Side-chain swaps in an antibody against a YwqJ-like deaminase

The target is a bacterial YwqJ-like deaminase: MSDTVPGTASSLLVQGTITSQTNLTGDGEPRLHPAVREFFDGLVPSLREPFLGYCAESALVSDRLYAVDARRADGGTTSLAEAPAHFAGAALVSRKVRPHGDPEHGAPAPLCRSCAALAEAFGITVLQDS

The starting antibody Fv, numbered sequentially along each chain, is: VH: QVQLQESGPGLVKPSETLSLTCTVSGFSVSGGSSHWVRQAPGKGLEWLGVIRYDGNTYYNTPFTSRLTISVDTSKNQFSLKLSSVTAADTAVYYCARISWLALAHWGQGTLVTVSS VL: EIVLTQSPDFQSVTPKEKVTITCRASQSVSNSLHWYQQKPDQSPKLLIKHAKTLQSGIPSRFSGSGSGTDFTLTINSLEAEDAATYYCQQDKSQPYTFGQGTKLEIK

Modelled complex:
Amino acid sequence: MSDTVPGTASSLLVQGTITSQTNLTGDGEPRLHPAVREFFDGLVPSLREPFLGYCAESALVSDRLYAVDARRADGGTTSLAEAPAHFAGAALVSRKVRPHGDPEHGAPAPLCRSCAALAEAFGITVLQDS
Amino acid sequence: QVQLQESGPGLVKPSETLSLTCTVSGFSVSGGSSHWVRQAPGKGLEWLGVIRYDGNTYYNTPFTSRLTISVDTSKNQFSLKLSSVTAADTAVYYCARISWLALAHWGQGTLVTVSS
Amino acid sequence: EIVLTQSPDFQSVTPKEKVTITCRASQSVSNSLHWYQQKPDQSPKLLIKHAKTLQSGIPSRFSGSGSGTDFTLTINSLEAEDAATYYCQQDKSQPYTFGQGTKLEIK
């Protein structure tokens, strides 16, 4: 990721609901759910990417957890320990986003090391055509 | 609102085991990473090791045979045991935790003196 | 293991002056370099994270620069309360390491 154009578009399927995001570029700030941030704060250095928190995949996981929190009767925040249960049977797919005419546009995009670790920890299946 | 508090004996005899506990509030020890750092009197900071949310540990090279870091999720605590101590292990011991990928939360520190 | 070397070890400084402290890493740490302030009998306090990012609640007279192996902490218009020991720290690779420290005293 070397410029301000979105490089990845991702979709998360959870319990029949599909949500989509692109990676964060420009001057926007990531709004990571506390559980996702705590997970990333626990990563070994070899799994940390420089742009951690700006990926479409982490935004999707965060958005799901914020939606879960919005339905809580106690007004509480879902903990990291609680979070994986909300992704039972979930699947993620990611694709490259490129300018019109680029043959890479729409090709499968592998998850970065940090988001791959997140998906594994939360039991999210990553779908690819390989 | 995140607070860390070290506790344990301030005096330990040579060859015995130094044992400290860090009580965490405002965050769960089930997430993130939990670190120990020490500082001998008049000296610099020395990173001892880490335990991560998944139980993964890494101990600084001089301590790999003597150091154990563990977590007790039911009490929201993590602990340090350092075996076979000598006078060289006299230091202020700090517990610390990562927030936004840097050690942002520190306990106040506890002095442990190794003396016969 | 990555060795961090700070310069100077000690500096006595007049209030209102600009202070620069350097940290050199024995190999690249990218931006995984953090700065701490420690006052006597206190725990370390995070000032700058990831080379350049000012921690919440830290005065704007503190700034950080650099990447890779050469890093600088700058204090513009030094205040008396800034008398402390300053440490750089890397977490690019385990074991995490600290610089030897730079002690600032105020004249």
């Amino acid at each position: 990721m070397s410029d301000t154009v979105p490089g990845t578009a991702s979709s998360l399927l959870v319990q029949g609901t599909i949500t989509s995001q692109t990676n964060l570029t420009g001057d926007g700030e990531p709004r990571l759910h506390p559980a996702v941030r705590e997970f990333f704060d626990g990563l070994v250095p070899s799994l940390r990417e420089p742009f951690l928190g700006y990926c479409a995949e982490s935004a999707l996981v965060s958005d799901r957890l914020y939606a879960v929190d919005a339905r809580r009767a106690d007004g509480g925040t879902t903990s990291l320990a609680e979070a994986p249960a909300h992704f039972a049977g979930a699947a993620l797919v990611s694709r490259k986003v490129r300018p019109h005419g680029d043959p890479e546009h729409g090709a499968p995009a592998p998850l970065c090391r940090s988001c791959a670790a997140l998906a594994e920890a939360f039991g999210i299946t990553v779908l690819q055509d390989s | 609102q995140v607070q860390l508090q070290e506790s344990g004996p301030g005096l330990v005899k040579p060859s015995e085991t130094l044992s400290l506990t860090c009580t965490v509030s405002g965050f769960s020890v089930s997430g993130g990473s939990s670190h120990w750092v020490r500082q001998a009197p008049g000296k610099g900071l020395e990173w001892l090791g880490v335990i991560r949310y998944d139980g993964n540990t890494y101990y600084n090279t001089p301590f790999t045979s003597r150091l154990t870091i563990s977590v007790d999720t039911s009490k929201n605590q993590f602990s340090l045991k350092l075996s076979s101590v000598t006078a060289a292990d006299t230091a202020v011991y700090y517990c610390a935790r990562i927030s936004w990928l840097a050690l942002a939360h520190w306990g106040q520190g506890t002095l442990v003196t190794v003396s016969s | 293991e990555i060795v961090l070397t700070q310069s100077p070890d000690f500096q006595s400084v007049t209030p209102k002056e600009k202070v620069t402290i350097t940290c050199r890493a024995s190999q690249s740490v990218s931006n995984s370099l953090h700065w701490y302030q420690q006052k006597p009998d206190q725990s370390p306090k995070l000032l700058i994270k990831h080379a350049k990012t000012l921690q919440s609640g830290i005065p704007s007279r503190f700034s950080g620069s650099g990447s890779g192996t050469d890093f600088t902490l700058t204090i513009n218009s030094l205040e008396a309360e800034d008398a402390a020991t300053y440490y750089c720290q890397q977490d690019k690779s385990q074991p995490y390491t600290f610089g030897q420290g730079t002690k600032l005293e105020i004249k």

All structures and outcomes here come from computational predictions of the complex, not from measurements.

The first variant makes the swap Y53F in heavy CDR2, where the tyrosine rests against target F39 and G42. This is predicted to stabilize the complex greatly, and the variant becomes the template, the design that new swaps are made on and compared with. Phenylalanine keeps both contacts and adds target L80. Removing the hydroxyl probably lets the ring settle into this nonpolar patch without burying a polar group.

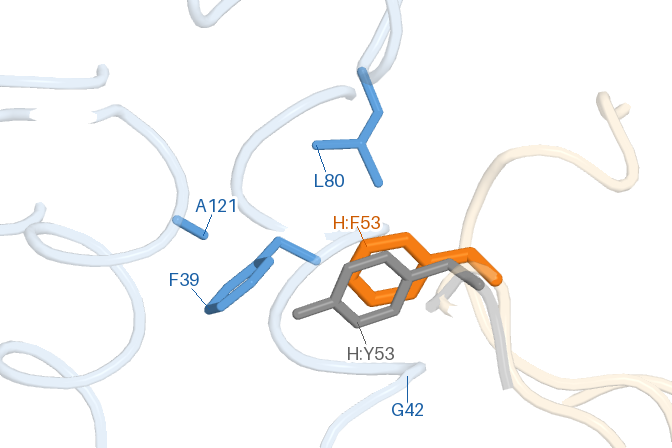
Heavy Y53F, with the old side chain in gray, the new one in orange, and target F39, G42, L80 and A121 in blue. Each close-up shows one of several predicted models, with close polar atoms joined by dashes; the discussion ignores those that don't recur across predictions.

Next come heavy F27K in CDR1 and light Q94D in CDR3. Heavy F27 only grazes target R37 and E38, while light Q94 lies against target P45. The pair is predicted to stabilize the complex, and both swaps join the template. Heavy K27 forms a salt bridge with target E38, and light D94 stays on P45. Elsewhere, heavy W100 gains contact with target F40, L52 and G53, while heavy R52 loses a hydrogen bond to target G42. The new charge pair is a plausible source of the gain, though neither swap is tested alone.

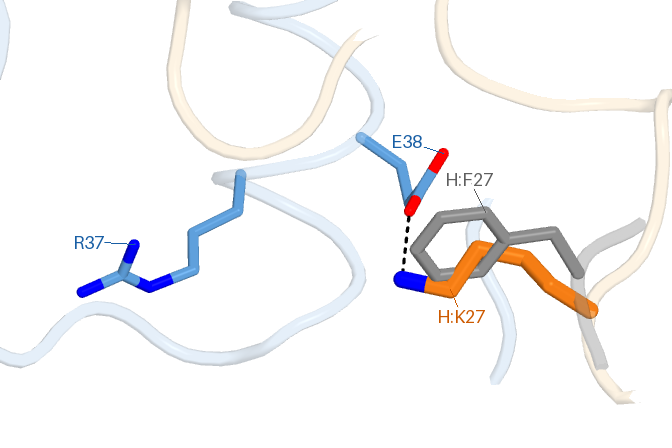
Heavy F27K beside target R37 and E38.

Another variant combines heavy S33N in CDR1 with heavy W100Y in CDR3. The serine hydrogen-bonds to the backbone of target D41. The tryptophan bonds to D41 through its own backbone and spreads over target E29, P30, L32, R37, F40, L52 and G53. A large destabilization is predicted, so the template stands. The antibody cannot be placed on the target with confidence, which leaves no contacts to show which swap is responsible.

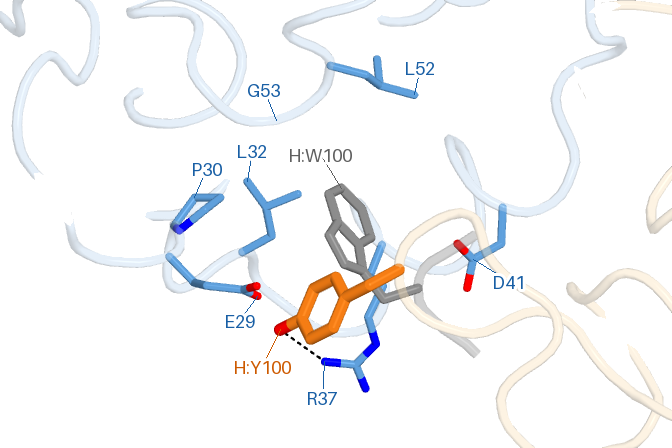
Heavy W100Y with target E29, P30, L32, R37, D41, L52 and G53.

Heavy R52S replaces a CDR2 arginine that leans on target V44. The swap is predicted to destabilize the complex severely and is dropped. Serine just brushes target G42, and a new hydrogen bond from light Y96 to target R48 does not make up the difference. The side chain is probably too short to cover V44.

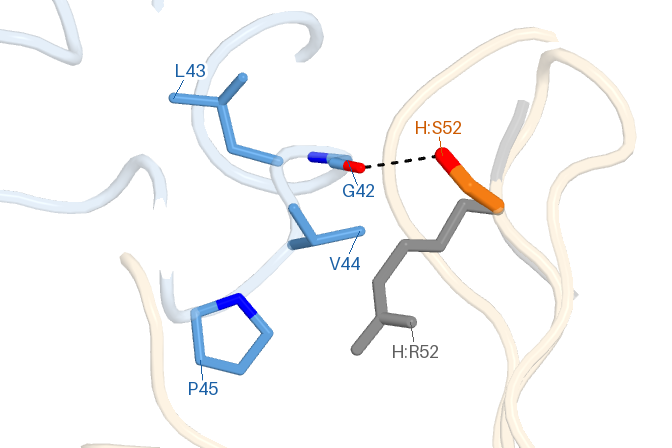
Heavy R52S near target G42, L43, V44 and P45.

Heavy S99P and light K92S alter both CDR3 loops, at residues that make only glancing contact with target D41 and P45, respectively. Together they are predicted to destabilize the complex strongly, and neither is kept. Both faint contacts persist, and heavy W100 loses touch with target G53, which hardly explains so large an effect. Proline may restrict the heavy loop's shape, but its role cannot be separated from that of the light swap.

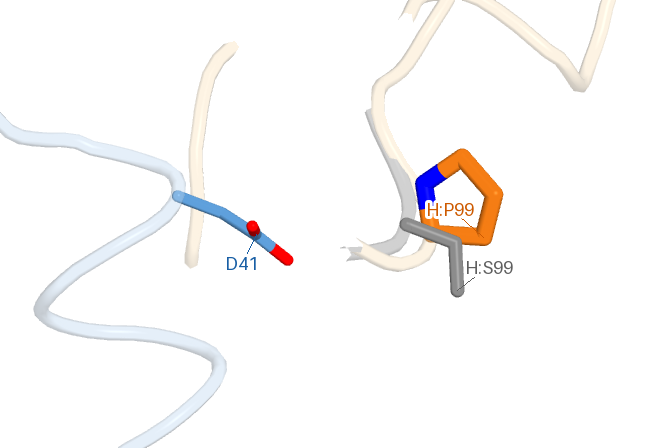
Heavy S99P next to target D41.

Within light CDR3, K92F is paired with D94N. The lysine skims target P45, and the aspartate sits against it. The complex is predicted to be far less stable, leaving the template as it is. No reliable arrangement of the partners emerges, so it is unclear whether the added bulk or the removed charges matter.

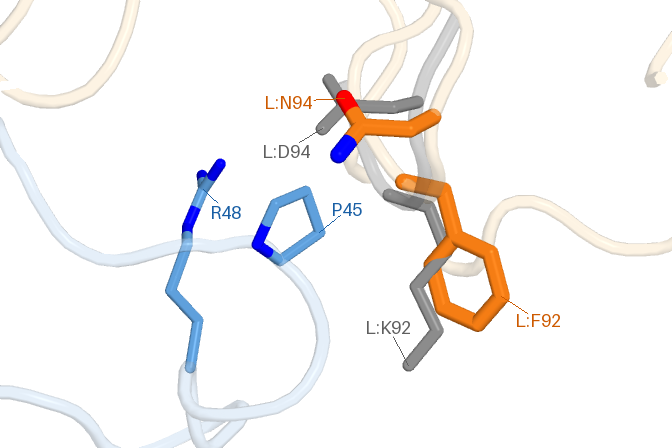
Light K92F and D94N with target P45 and R48.

Heavy G32N adds a side chain to a CDR1 glycine whose backbone hydrogen-bonds to that of target E38. This is predicted to destabilize the complex sharply, so glycine stays. The modelled placement is too uncertain to read contacts from. One possibility is that the close approach of the two backbones needs glycine's small size or conformational freedom.

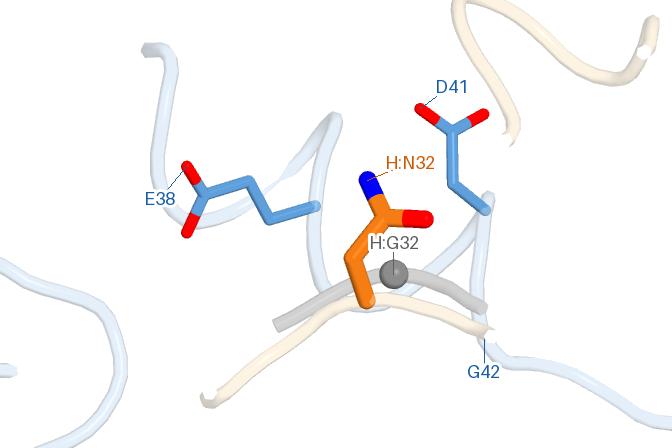
Heavy G32N alongside target E38, D41 and G42.

Heavy R52I and F53N change neighbors in CDR2, where the arginine contacts target V44 and the phenylalanine covers target F39, G42 and L80. The prediction is a greatly destabilized complex, and both swaps are set aside. There is no trustworthy docked structure to inspect. Small, polar asparagine would seem a poor match for the nonpolar patch, although losing the arginine could matter as much.

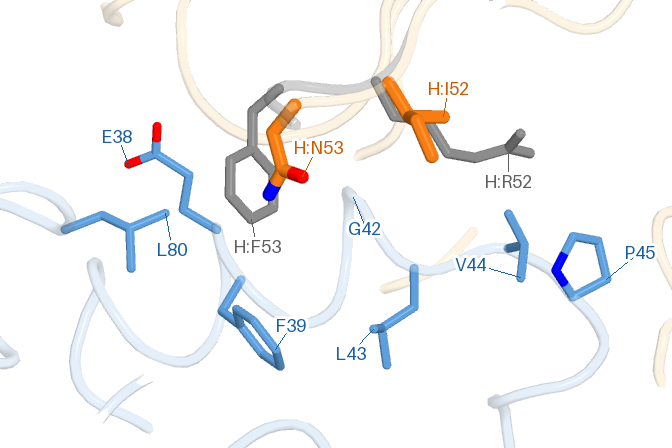
Heavy R52I and F53N with target residues including F39, G42, V44 and L80.

Heavy W100H puts a smaller, more polar ring in place of the tryptophan that spans target R37 and surrounding residues such as L32, F40 and L52. Predicted stability is essentially unchanged, and the template retains tryptophan. Histidine gives up the wider contacts but still lies on R37, adds a hydrogen bond to it, and preserves the backbone bond to target D41. The new bond may offset the lost surface, or those outer contacts may contribute little.

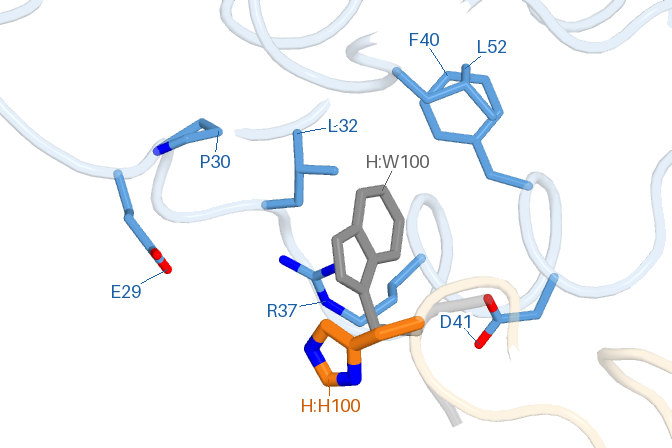
Heavy W100H among target E29, P30, L32, R37, F40, D41 and L52.

The same tryptophan is changed in heavy W100V, together with light N31W, at a CDR1 position with no consistent target contact. This variant is predicted to destabilize the complex substantially and is not carried forward. Valine holds only the contact with target R37 and the backbone bond to D41, and light W31 finds no steady partner. Valine may suffer from losing surface without gaining histidine's hydrogen bond, but an indirect effect of the light swap is also possible.

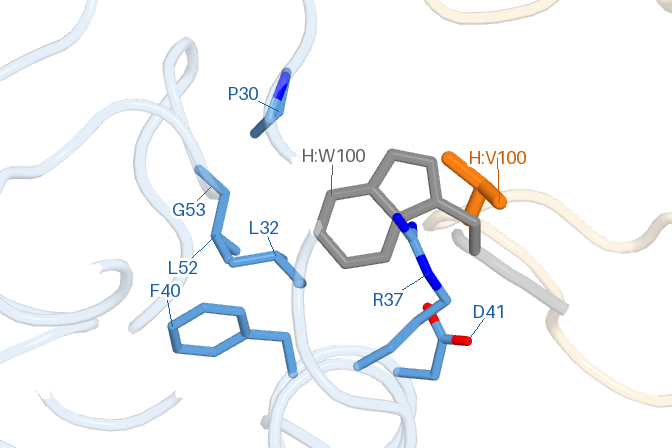
Heavy W100V with target P30, L32, R37, F40, D41, L52 and G53.

Heavy L101F and light Y96F place a phenylalanine in each CDR3. The leucine touches target L52 and makes a backbone hydrogen bond to target D41, while the tyrosine scarcely reaches target P45 and R48. These swaps are predicted to stabilize the complex, and both enter the template. Heavy F101 nestles against target F40, D41 and L52, with backbone bonds to D41 and R48. Light F96 merely grazes P45. Meanwhile, heavy W100 lets go of target F40, L52 and G53, and like charges draw close: heavy K27 to target R37, and light K92 to target R113. Fuller packing by the heavy-chain ring is the likeliest benefit, though the light swap may share the credit.

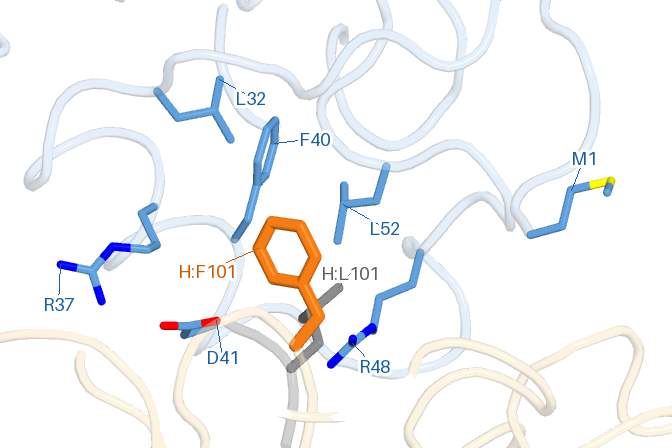
Heavy L101F with target residues including F40, D41, R48 and L52.

In heavy CDR3, R97N accompanies W100L. The arginine forms a salt bridge with target E38, and the tryptophan now rests on target L32 and R37, its backbone still bonded to D41. A major destabilization is predicted, so neither swap is adopted. Leucine keeps those contacts and even extends to target P30, F40 and R48, but heavy N97 has no lasting contact. Target E38 also loses a hydrogen bond from heavy G32 and its salt bridge with heavy K27, which turns to target D41. Disruption around E38 probably outweighs the gains, including a salt bridge from light K49 to target E29, although neither swap is isolated.

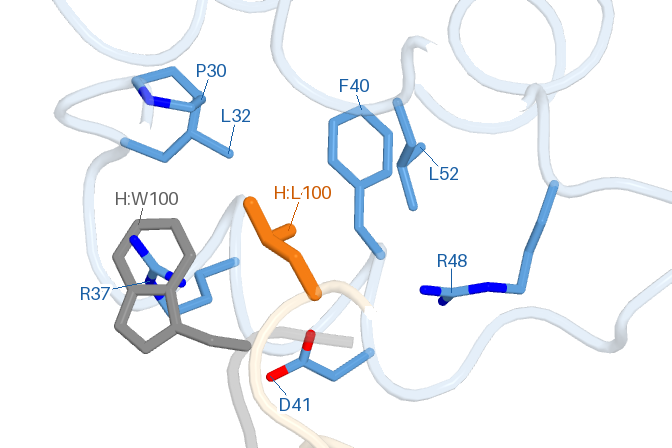
Heavy W100L amid target P30, L32, R37, F40, D41, R48 and L52.

Heavy R52Y introduces an aromatic ring where arginine now lies along target G42 and V44. It is predicted to destabilize the complex, and arginine remains. Tyrosine touches both residues and target L43 as well, so the contacts alone do not explain the decline. Taken with the serine variant, this suggests that reach helps but that arginine's flexibility or charge also counts.

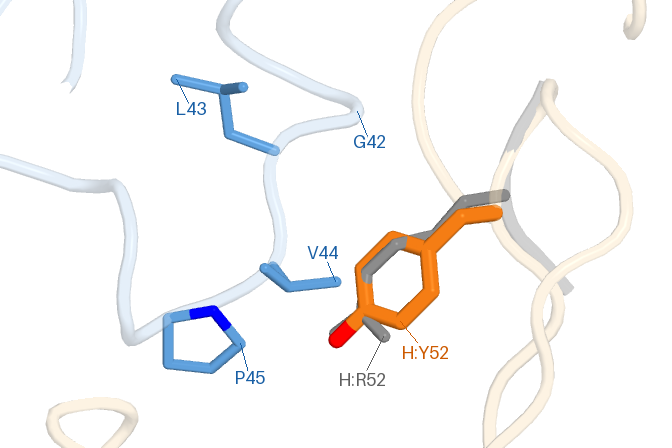
Heavy R52Y beside target G42, L43, V44 and P45.

Heavy S99A and W100S shrink adjacent CDR3 residues, one just brushing target D41 and the other covering target L32 and R37. The complex is predicted to be less stable, and the template is unchanged. Heavy A99 remains marginal, while heavy S100 hydrogen-bonds to R37 and keeps the backbone bond to D41 but loses the packing. Since histidine supplies both a bond and a ring against R37, a bond alone may be insufficient, though the alanine could also contribute.

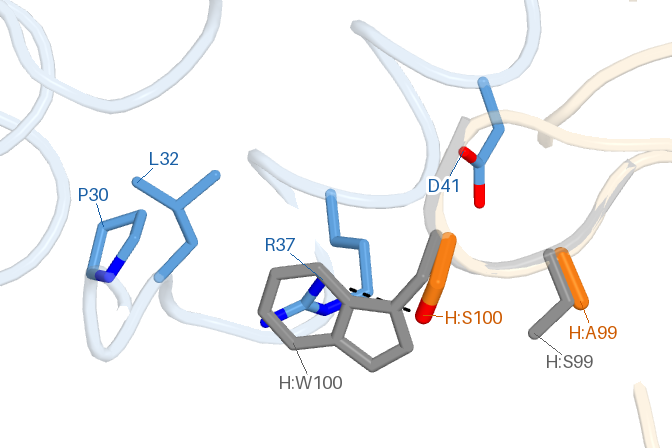
Heavy S99A and W100S with target P30, L32, R37 and D41.

The best design carries heavy F27K, Y53F and L101F with light Q94D and Y96F. Its interface is modelled with confidence, and its complex is predicted to be far more stable than the starting one.

Its sequence is: VH: QVQLQESGPGLVKPSETLSLTCTVSGKSVSGGSSHWVRQAPGKGLEWLGVIRFDGNTYYNTPFTSRLTISVDTSKNQFSLKLSSVTAADTAVYYCARISWFALAHWGQGTLVTVSS VL: EIVLTQSPDFQSVTPKEKVTITCRASQSVSNSLHWYQQKPDQSPKLLIKHAKTLQSGIPSRFSGSGSGTDFTLTINSLEAEDAATYYCQQDKSDPFTFGQGTKLEIK

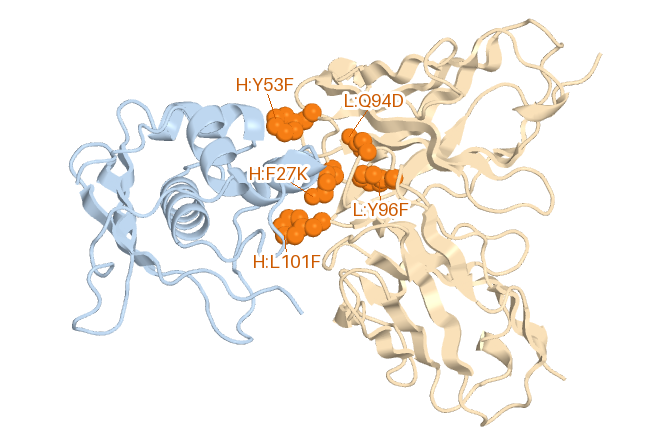
The whole final complex, with the target in pale blue, the antibody in pale orange, and side chains that differ from the start as orange spheres.

The predictions favor a binder whose heavy chain grips the target helix from R37 to G42. Positive side chains at heavy 27 and 97 pair with target E38, while heavy G32 bonds to its backbone. Heavy S33, I98 and the backbone of heavy 100 and 101 hold target D41. Around this polar center, rings are favored: phenylalanine at heavy 53 for target F39 and L80, the clearest single gain; tryptophan or histidine at heavy 100 against target R37; and probably phenylalanine at heavy 101 for target F40 and L52. Arginine is the preferred residue tried at heavy 52, beside target V44, and light D94 supplies a contact with target P45.

The predictions disfavor asparagine at heavy 32, serine or tyrosine at heavy 52, and a ring hydroxyl at heavy 53. Less certainly, because the evidence comes from paired swaps, they also argue against removing the charge at heavy 97, placing proline at heavy 99, giving up the ring at heavy 100, or replacing light K92.